The target is uS8, a protein of the small ribosomal subunit. The site addressed here combines a patch of β-strands with the neighbouring loops, mixing exposed hydrophobic side chains with charged ones.

Target sequence: MSMQDPIADMLTRIRNGQAANKVAINMPSSKLKVAIANVLAAEGYIESVKVLEGAKPELEITLKYFQGKPVVESIQRVSRPGLRIYKRKDELPKVMGGLGVAVISTSKGVMTDRAARQAGLGGEIICYVA

The binder was an antibody Fv, which started as: VH: QVQLVQSGAEVKKPGASVKVSCKAFGYTFTKYLAHWVRQAPGQGLEWVGWINPKNGNTRYAQKFQGRVTMTRDTSISTAYMELSRLRSDDTAVYYCARVYPSLGFGFASWGQGTMVTVSS VL: DIQMTQSPSSVSASVGDRVTIACQASQYINELLNWYQQRPGKAPQLLIYAASNLLSGVPSRFSGSGSGTDFTLTINSLQPEDFATYYCQQSFDDIYTFGGGTKLEIK

In silico complex, binder last:
């Protein structure tokens, strides 16, 4: 896993943790990771988010399962350091026609594609979740 | 086990409309997009569009915009595709398919196909 | 719309051959590229998803690779049942598109 893209690392840890049926996963904390995790929790894709304070803060994500299956069926990094992807408010993607979400980094914070459209904001497409 | 069962073959005249049905079994119908793909005889696969069965929202390939209407009836887990103002080059097998997010959003389940023949 | 250019349009090969089929996207699609096999008279069947992952039950002689815009499907040691038409398909965008297909024929 390349540490040149810490967000791609975060998403991979979520995928791998779910494939291994883990209850929770940990990673180095950052403001962007916490913001993404909060959106995922608010949308019901993960159970909870906790920052473990200390000299090197850790982000703990409690994974979510339904009837023995991961709630997150797909989580894909879209924008990456070598190829950033930005969209205007009227060009924001819908994931599975609205059955999933796109996580957007906007001037007003990290939010879903639905929330960004309602706020009249475009931004960087961080990931797709379904 | 996921299964998609389509309505039977149709023969239509140019200018008419056709409505193909696709009944879903073995999964929660409102959780996944239903896609429609067609294939003219001897030709490649052509994506027609999708419907979100939860809310009824749709997206269509530009080629079909204005002529295709996709609907669904969630009480019987059935998706529909209606194509109007038919022409002879609409003769094709029409497939419904379910998207699988965990499989790269691929179509791992297909209906058996519905042959629509448009002839004068 | 994202255009998918598939090449070659047809290929003649013998049992035991290695065959490579190319697919190019008109814009970046990450690795959200799927491959389908279609035998005559049958619905297409998903073969490889997300560029390189074999669907359960697909023989290991099939492999996929690529990311971004350029993708390949490789069949090692061709078998009689592999003579079919192969399609690539992007699932990155809200509007999906298929490549034009590659017909694999017996030489």
């Amino acid at each position: 896993m390349s540490m040149q893209d810490p967000i791609a690392d975060m998403l991979t840890r979520i995928r791998n943790g779910q494939a291994a049926n883990k209850v929770a996963i940990n990673m180095p904390s950052s403001k962007l990771k916490v913001a993404i995790a909060n959106v995922l929790a608010a949308e019901g894709y993960i159970e909870s988010v906790k920052v473990l304070e200390g000299a090197k803060p850790e982000l703990e994500i409690t994974l979510k399962y339904f009837q023995g299956k991961p709630v997150v069926e797909s989580i894909q990094r879209v924008s990456r350091p070598g190829l950033r992807i930005y969209k205007r408010k009227d060009e924001l993607p819908k994931v599975m026609g609205g059955l999933g979400v796109a996580v957007i980094s906007t001037s007003k914070g990290v939010m879903t594609d639905r929330a960004a459209r309602q706020a009249g904001l475009g931004g960087e497409i961080i990931c797709y979740v379904a | 086990q996921v299964q998609l069962v389509q309505s039977g073959a149709e023969v239509k005249k140019p200018g008419a409309s056709v409505k193909v049905s696709c009944k879903a079994f073995g999964y929660t119908f409102t959780k996944y997009l239903a896609h429609w793909v067609r294939q003219a005889p001897g030709q490649g696969l052509e994506w027609v569009g999708w419907i979100n069965p939860k809310n009824g929202n749709t997206r269509y390939a530009q080629k079909f915009q204005g002529r295709v209407t996709m609907t669904r009836d969630t009480s019987i887990s059935t998706a529909y595709m209606e194509l109007s103002r038919l022409r002879s080059d609409d003769t094709a097998v029409y497939y419904c398919a379910r998207v699988y997010p965990s499989l790269g959003f691929g179509f791992a389940s297909w209906g058996q196909g519905t042959m629509v023949t448009v002839s004068s | 719309d994202i255009q998918m250019t598939q090449s070659p349009s047809s290929v003649s090969a013998s049992v035991g051959d290695r065959v490579t089929i190319a697919c190019q996207a008109s814009q970046y699609i990450n690795e959200l590229l799927n491959w389908y096999q279609q035998r005559p008279g049958k619905a297409p069947q998903l073969l490889i998803y997300a560029a390189s992952n074999l669907l359960s039950g697909v023989p290991s002689r099939f492999s996929g690779s690529g990311s971004g815009t350029d993708f390949t499907l490789t069949i090692n040691s061709l078998q009689p049942e592999d003579f079919a038409t192969y399609y690539c398909q992007q699932s990155f965008d809200d509007i999906y598109t298929f490549g034009g297909g590659t017909k694999l024929e017996i030489k």

All structures and outcomes described here are computational predictions, and none was measured in the lab. Binder residues carry H: or L: for the heavy or light chain, and target residues have no prefix. Numbering runs sequentially along each chain rather than following an antibody scheme.

In the starting model, the heavy chain covered Glu73 and the loop from Met96 to Leu99, while the light chain lay against Gln76, Arg80 and Leu83. Each mutant was compared with its parent, the best design up to that point.

## Mutant 1: L:F92L

Leucine replaced L:Phe92, a CDR-L3 residue that only grazed Tyr128. The mutant outperformed the starting design in silico and became the parent.

L:Leu92 packed against Ile85, and its backbone formed a hydrogen bond with Tyr128. Elsewhere, H:Pro101 gained a backbone hydrogen bond to Ser74, while L:Tyr28 lost its bond to Arg80. The smaller side chain may have let the loop settle closer to the strands.

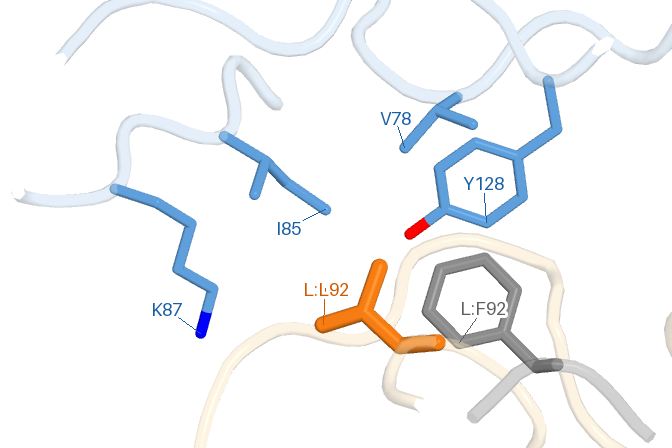
L:F92L beside Val78, Ile85, Lys87 and Tyr128, with the old side chain in gray, the new one in orange and target residues in blue. Here and below, any dashes link polar atoms that lie close in one sampled model; the text goes by what most predictions agree on, which may be fewer bonds.

## Mutant 2: H:L33R

H:Leu33 in CDR-H1, which rested on Met96, was changed to arginine. Predicted affinity was far lower, and the parent was retained.

The mutant could not be placed on the target with confidence, so there were no new contacts to interpret. A long, charged side chain is probably costly to bury against a hydrophobic methionine.

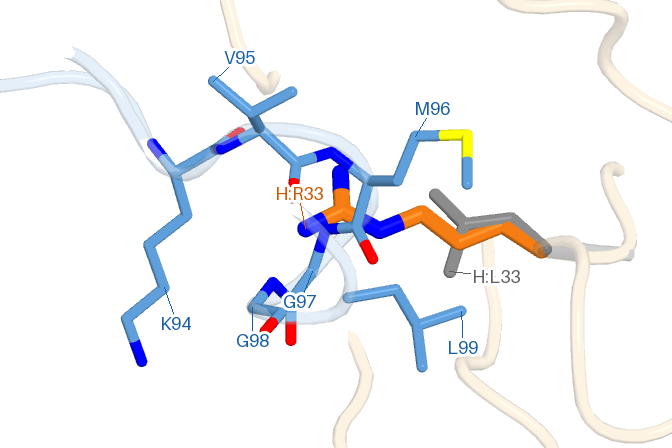
H:L33R overlaid on the parent's pose, with the target loop from Lys94 to Leu99.

## Mutant 3: H:A34I and H:F105L

H:Ala34 in CDR-H1, which made no consistent target contact, became isoleucine, and H:Phe105 in CDR-H3, which lay against Val95, Met96 and Tyr128, became leucine. The pair was predicted to be beneficial, and both substitutions were carried forward.

H:Leu105 kept only the Met96 contact, and H:Ile34 did not engage the target either. The contacts do not explain the gain, and neither substitution can be credited alone.

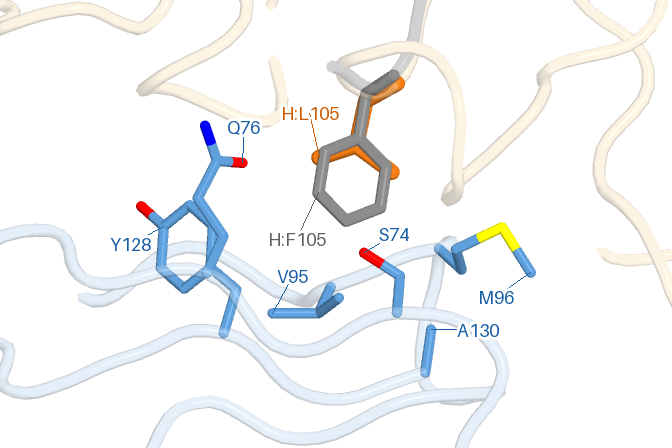
H:F105L among target residues including Val95, Met96 and Tyr128.

## Mutant 4: L:L32F

In CDR-L1, L:Leu32 sat against Gln76 and Val78 and was exchanged for phenylalanine. This mutant scored below the parent and was set aside.

The ring kept those contacts and reached Tyr128, but L:Gln27 lost its hydrogen bond to Lys87, and L:Asn30 let go of Ile85 and the Leu83 backbone. The extra bulk may have displaced the rest of the loop.

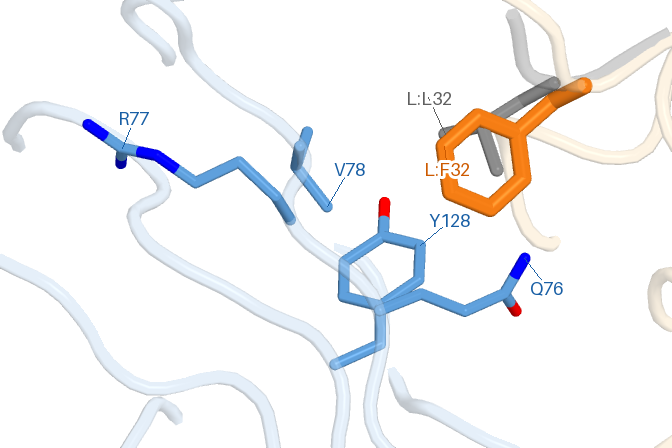
L:L32F with Gln76, Arg77, Val78 and Tyr128.

## Mutant 5: H:F107I

Isoleucine took the place of H:Phe107, a CDR-H3 residue with no lasting contact with the target. Predicted affinity was higher, making this the new parent.

H:Ile107 also stayed out of the interface, but its neighbours rearranged: H:Val99 now met Met96, and H:Leu105 moved from Met96 to Tyr128. The benefit was probably indirect, arising from the way this position shapes the loop.

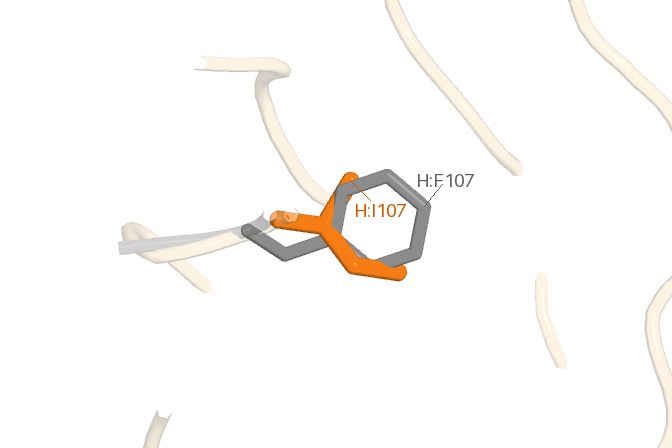
H:F107I, with no target residue near enough to be drawn.

## Mutant 6: L:E31D

L:Glu31 in CDR-L1, which formed a salt bridge with Arg80, was shortened to aspartate. The substitution was predicted to be neutral and was not adopted.

L:Asp31 only brushed Gln76 and Arg80. The salt bridge apparently contributed little, as is common when water competes for charged groups.

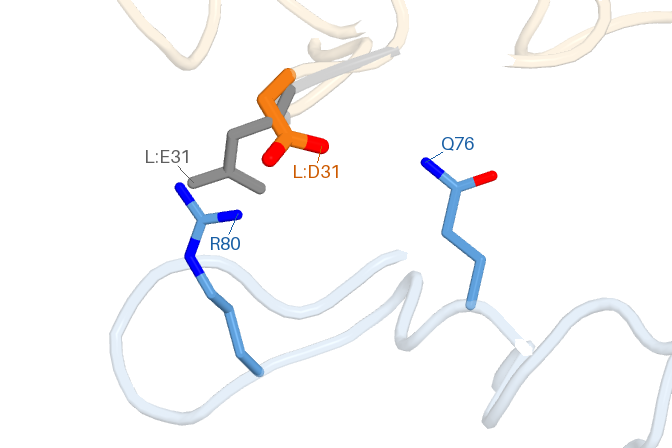
L:E31D near Gln76 and Arg80.

## Mutant 7: H:P101H and L:Q27D

Histidine replaced H:Pro101 in CDR-H3, which nestled against Glu73, Met96 and Ala130 while its backbone bonded to Ser74. Aspartate replaced L:Gln27 in CDR-L1, the hydrogen-bond partner of Lys87. The mutant scored far below the parent and was dropped.

No reliable binding mode emerged. Histidine may fit poorly in the space the compact proline occupied, although the light-chain substitution could share responsibility.

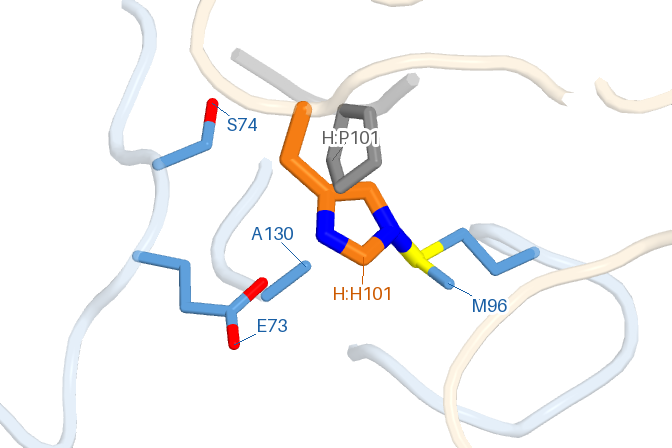
H:P101H with Glu73, Ser74, Met96 and Ala130.

## Mutant 8: H:P101G and H:L105P

Here H:Pro101, with the same contacts, became glycine, and H:Leu105, which leaned on Tyr128, became proline. The combination was predicted to be strongly deleterious, so the parent stood.

Again, the modelled complex was too uncertain to read. Glycine loosens a backbone and proline restricts it, so together they may have reshaped CDR-H3 as well as removing packing surface. Their separate effects are unknown.

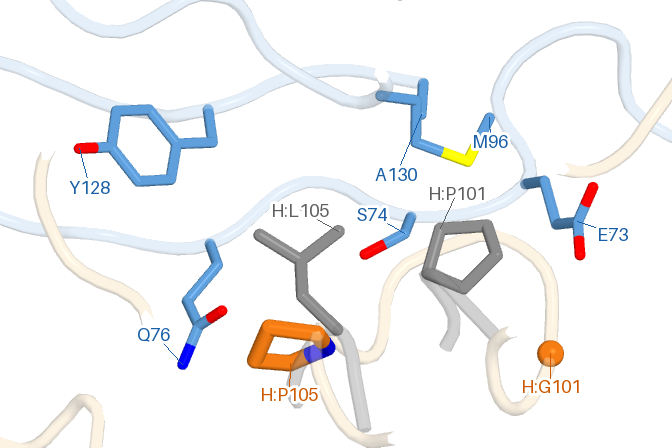
H:P101G and H:L105P overlaid on the parent's pose, near Glu73, Met96, Tyr128 and Ala130.

## Mutant 9: H:V99I and H:S102G

Within CDR-H3, H:Val99, which touched Met96, was enlarged to isoleucine, and H:Ser102, which skimmed Glu73 and Ser74, was reduced to glycine. The mutant underperformed in silico by a wide margin and was not kept.

H:Ile99 still touched Met96, and H:Gly102 stayed near Ser74. However, H:Leu105 shifted from Tyr128 back to Met96, and L:Asp94 lost its hydrogen bond to the Lys94 backbone. Crowding, added flexibility or both could have disturbed the loop.

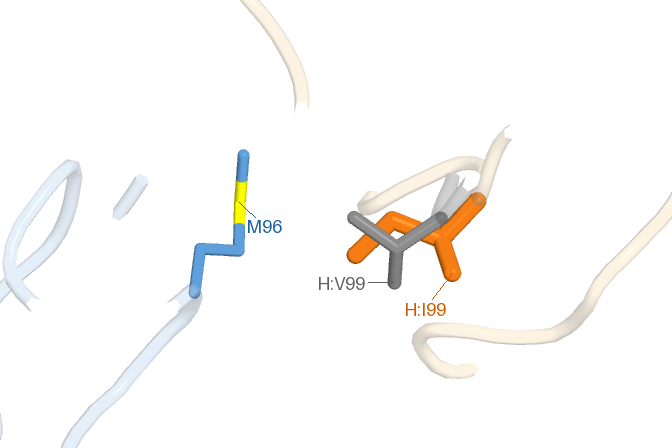
H:V99I next to Met96.

## Mutant 10: H:Y32H

H:Tyr32 in CDR-H1 hydrogen-bonded to Glu73 and packed against both Glu73 and Met96. With histidine in its place, predicted affinity was lower, and the tyrosine stayed.

H:His32 made only glancing contact with Glu73, Met96 and Leu99, while H:Leu105 picked up Met96. The smaller ring probably lacked the reach to reproduce tyrosine's bond and packing.

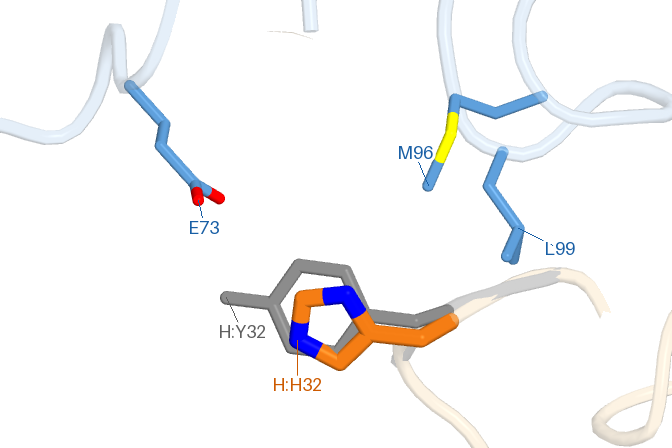
H:Y32H with Glu73, Met96 and Leu99.

## Mutant 11: L:L32K

Lysine was substituted for L:Leu32, which in this parent contacted Gln76, Val78 and Tyr128. The change was predicted to be deleterious and was discarded.

L:Lys32 held on to Val78 and hydrogen-bonded to the Arg77 backbone, but no longer packed against Gln76 or Tyr128. The new polar contact apparently could not repay the loss of leucine's close, nonpolar fit.

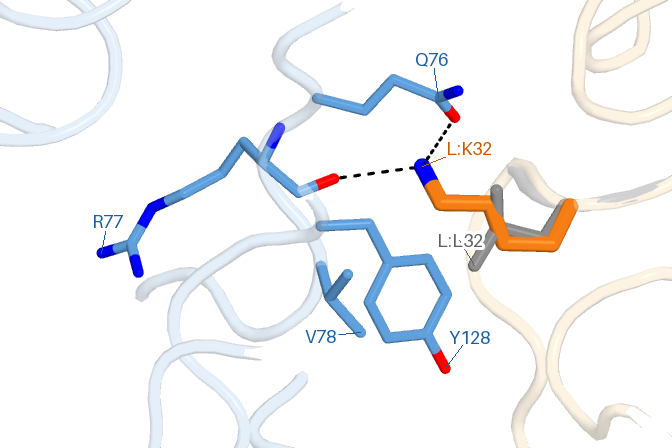
L:L32K alongside Gln76, Arg77, Val78 and Tyr128.

## Mutant 12: H:Y32H and L:Y28L

Histidine again replaced H:Tyr32, the partner of Glu73 and Met96, this time together with leucine in place of L:Tyr28, a CDR-L1 residue resting on Leu83. The mutant scored about level with the parent, which was retained.

H:His32 was as loosely engaged as before, while L:Leu28 contacted both Leu83 and Ile85. Since H:Y32H alone had scored lower, the leucine seems to have compensated, perhaps through that hydrophobic packing. It was not tested by itself.

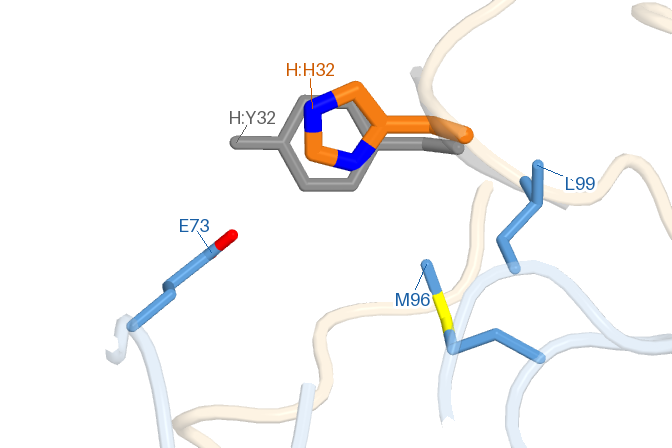
The H:Y32H substitution of this pair, near Glu73, Met96 and Leu99.

## Mutant 13: H:K54E

Glutamate reversed the charge of H:Lys54, a CDR-H2 residue lying against Leu99. Predicted affinity was essentially unchanged, and the parent kept its lysine.

H:Glu54 lay against Leu99 too. This suggests that the contact relied on the aliphatic stem both side chains share, with little regard for the charge at the tip.

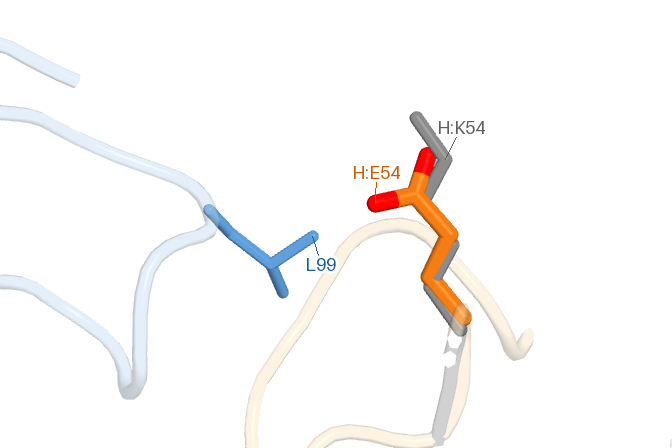
H:K54E beside Leu99.

## Mutant 14: H:L33I

H:Leu33, now touching Met96 and Gly97, was swapped for its isomer isoleucine. The mutant roughly matched the parent in silico and was not carried forward.

H:Ile33 retained Met96 but lost Gly97. Taken with the arginine mutant, this suggests that hydrophobic character mattered more here than the exact branching.

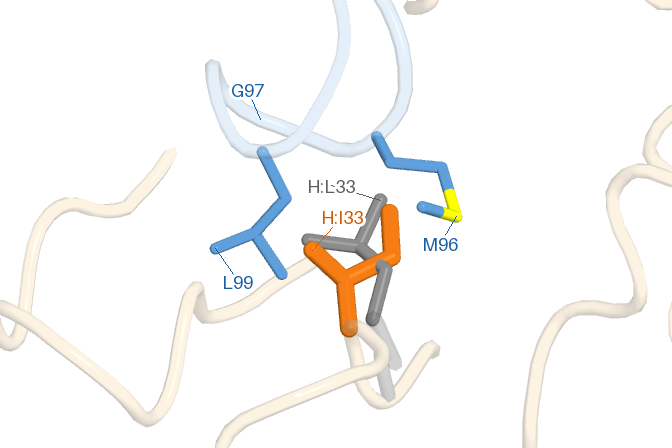
H:L33I with Met96, Gly97 and Leu99.

## Mutant 15: L:D94E

L:Asp94 in CDR-L3 packed against Pro93 and Lys94 and hydrogen-bonded to the Lys94 backbone. Lengthening it to glutamate was predicted to be strongly deleterious, so the aspartate remained.

L:Glu94 lost that bond and scarcely reached Lys94 or Gly97. The heavy chain shifted as well: H:Tyr32 left Met96, H:Leu33 left Gly97 and H:Leu105 left Tyr128, although new contacts included a salt bridge from H:Lys31 to Glu73. A bond to the backbone demands precise geometry, which the extra methylene probably spoiled.

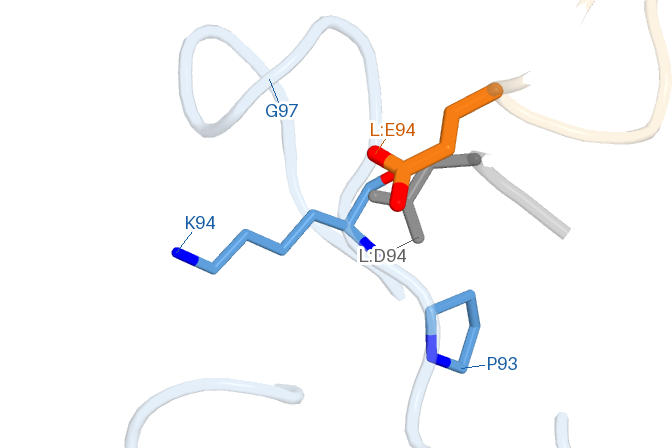
L:D94E near Pro93, Lys94 and Gly97.

## Mutant 16: H:G104S

Serine was introduced at H:Gly104, a CDR-H3 residue in marginal contact with Gln76. The mutant scored below the parent and was left behind.

H:Ser104 formed a hydrogen bond with Gln76, but H:Leu33 lost Gly97, and the framework residue L:Ser67 lost its bond to Arg80. Glycine may allow a loop conformation or a close approach that even a small side chain hinders.

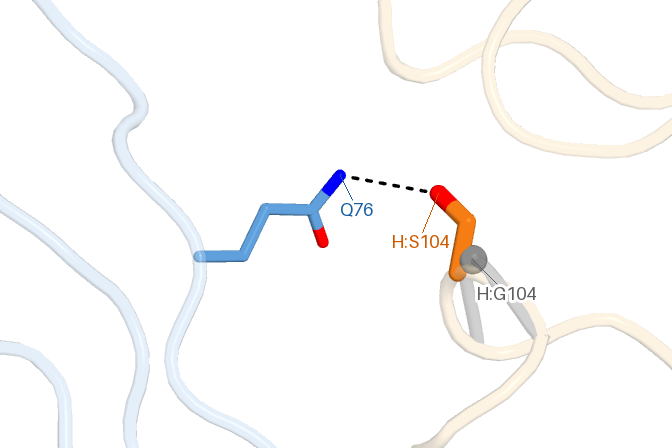
H:G104S next to Gln76.

## Mutant 17: H:L105F and L:L32F

Phenylalanine replaced both H:Leu105, which contacted Tyr128, and L:Leu32, which contacted Gln76, Val78 and Tyr128. The pair underperformed in silico, and neither was kept.

H:Phe105 turned to Val95, Met96 and Ala130, while L:Phe32 kept the leucine's partners. Some contacts appeared elsewhere, but H:Tyr32 lost Met96, H:Leu33 lost Gly97 and L:Gln27 lost its bond to Lys87. The rings may have crowded the interface, though L:L32F had already scored lower in an earlier parent, leaving the role of H:L105F unresolved.

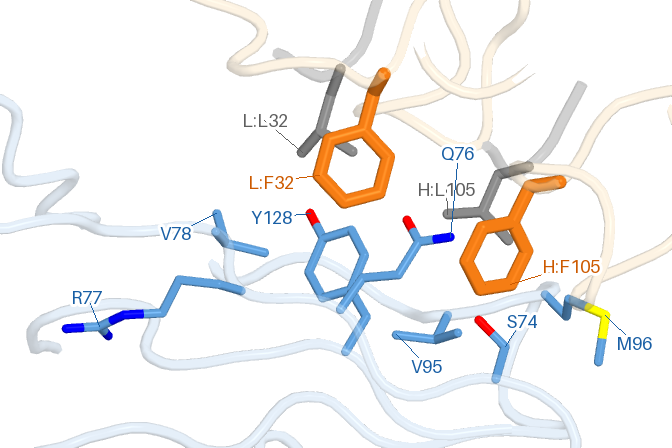
H:L105F and L:L32F among target residues including Gln76, Val78, Met96 and Tyr128.

## The final design and what the target wants

The best design was mutant 5, which carried L:F92L, H:A34I, H:F105L and H:F107I. It scored far above the starting design, and its interface was predicted with confidence.

Final sequence: VH: QVQLVQSGAEVKKPGASVKVSCKAFGYTFTKYLIHWVRQAPGQGLEWVGWINPKNGNTRYAQKFQGRVTMTRDTSISTAYMELSRLRSDDTAVYYCARVYPSLGLGIASWGQGTMVTVSS VL: DIQMTQSPSSVSASVGDRVTIACQASQYINELLNWYQQRPGKAPQLLIYAASNLLSGVPSRFSGSGSGTDFTLTINSLQPEDFATYYCQQSLDDIYTFGGGTKLEIK

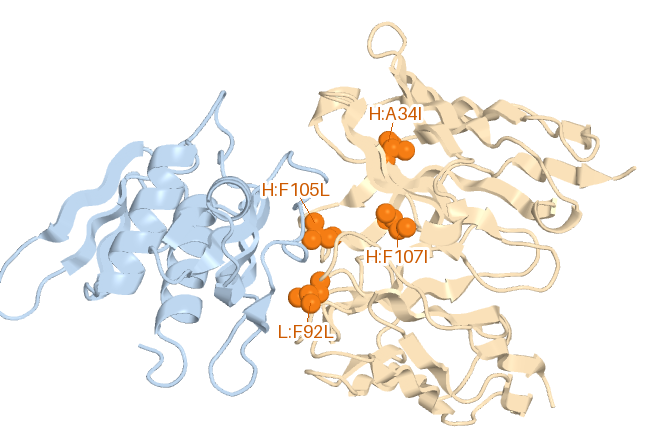
The final complex, with the target in pale blue, the binder in pale orange and side chains that differ from the start as orange spheres.

On the heavy chain, the predictions favor a compact hydrophobic surface around Met96: leucine or isoleucine at H:33, alongside H:Val99 and H:Pro101, with H:Tyr32 reaching to Glu73. They also favor glycine at H:104 and, away from the target, isoleucine over phenylalanine at H:107. H:Leu105 covered Tyr128, although the evidence for it, as for H:Ile34, H:Val99 and H:Pro101, came only from paired substitutions.

On the light chain, the predictions favor leucine over phenylalanine against the surface formed by Val78, Ile85 and Tyr128, at both L:32 and L:92. Leucine may also suit L:28. At L:94 they strongly favor aspartate, whose short side chain fitted the Lys94 backbone, whereas the salt bridge from L:31 and the charge at H:54 appeared dispensable.

The changes predicted to be worth avoiding are a positive charge at H:33 or L:32, a longer acid at L:94, an uncompensated histidine at H:32, and the tested combinations that moved glycine or proline into or out of CDR-H3. A new hydrogen bond or a larger ring was no guarantee of higher predicted affinity, particularly when existing contacts gave way.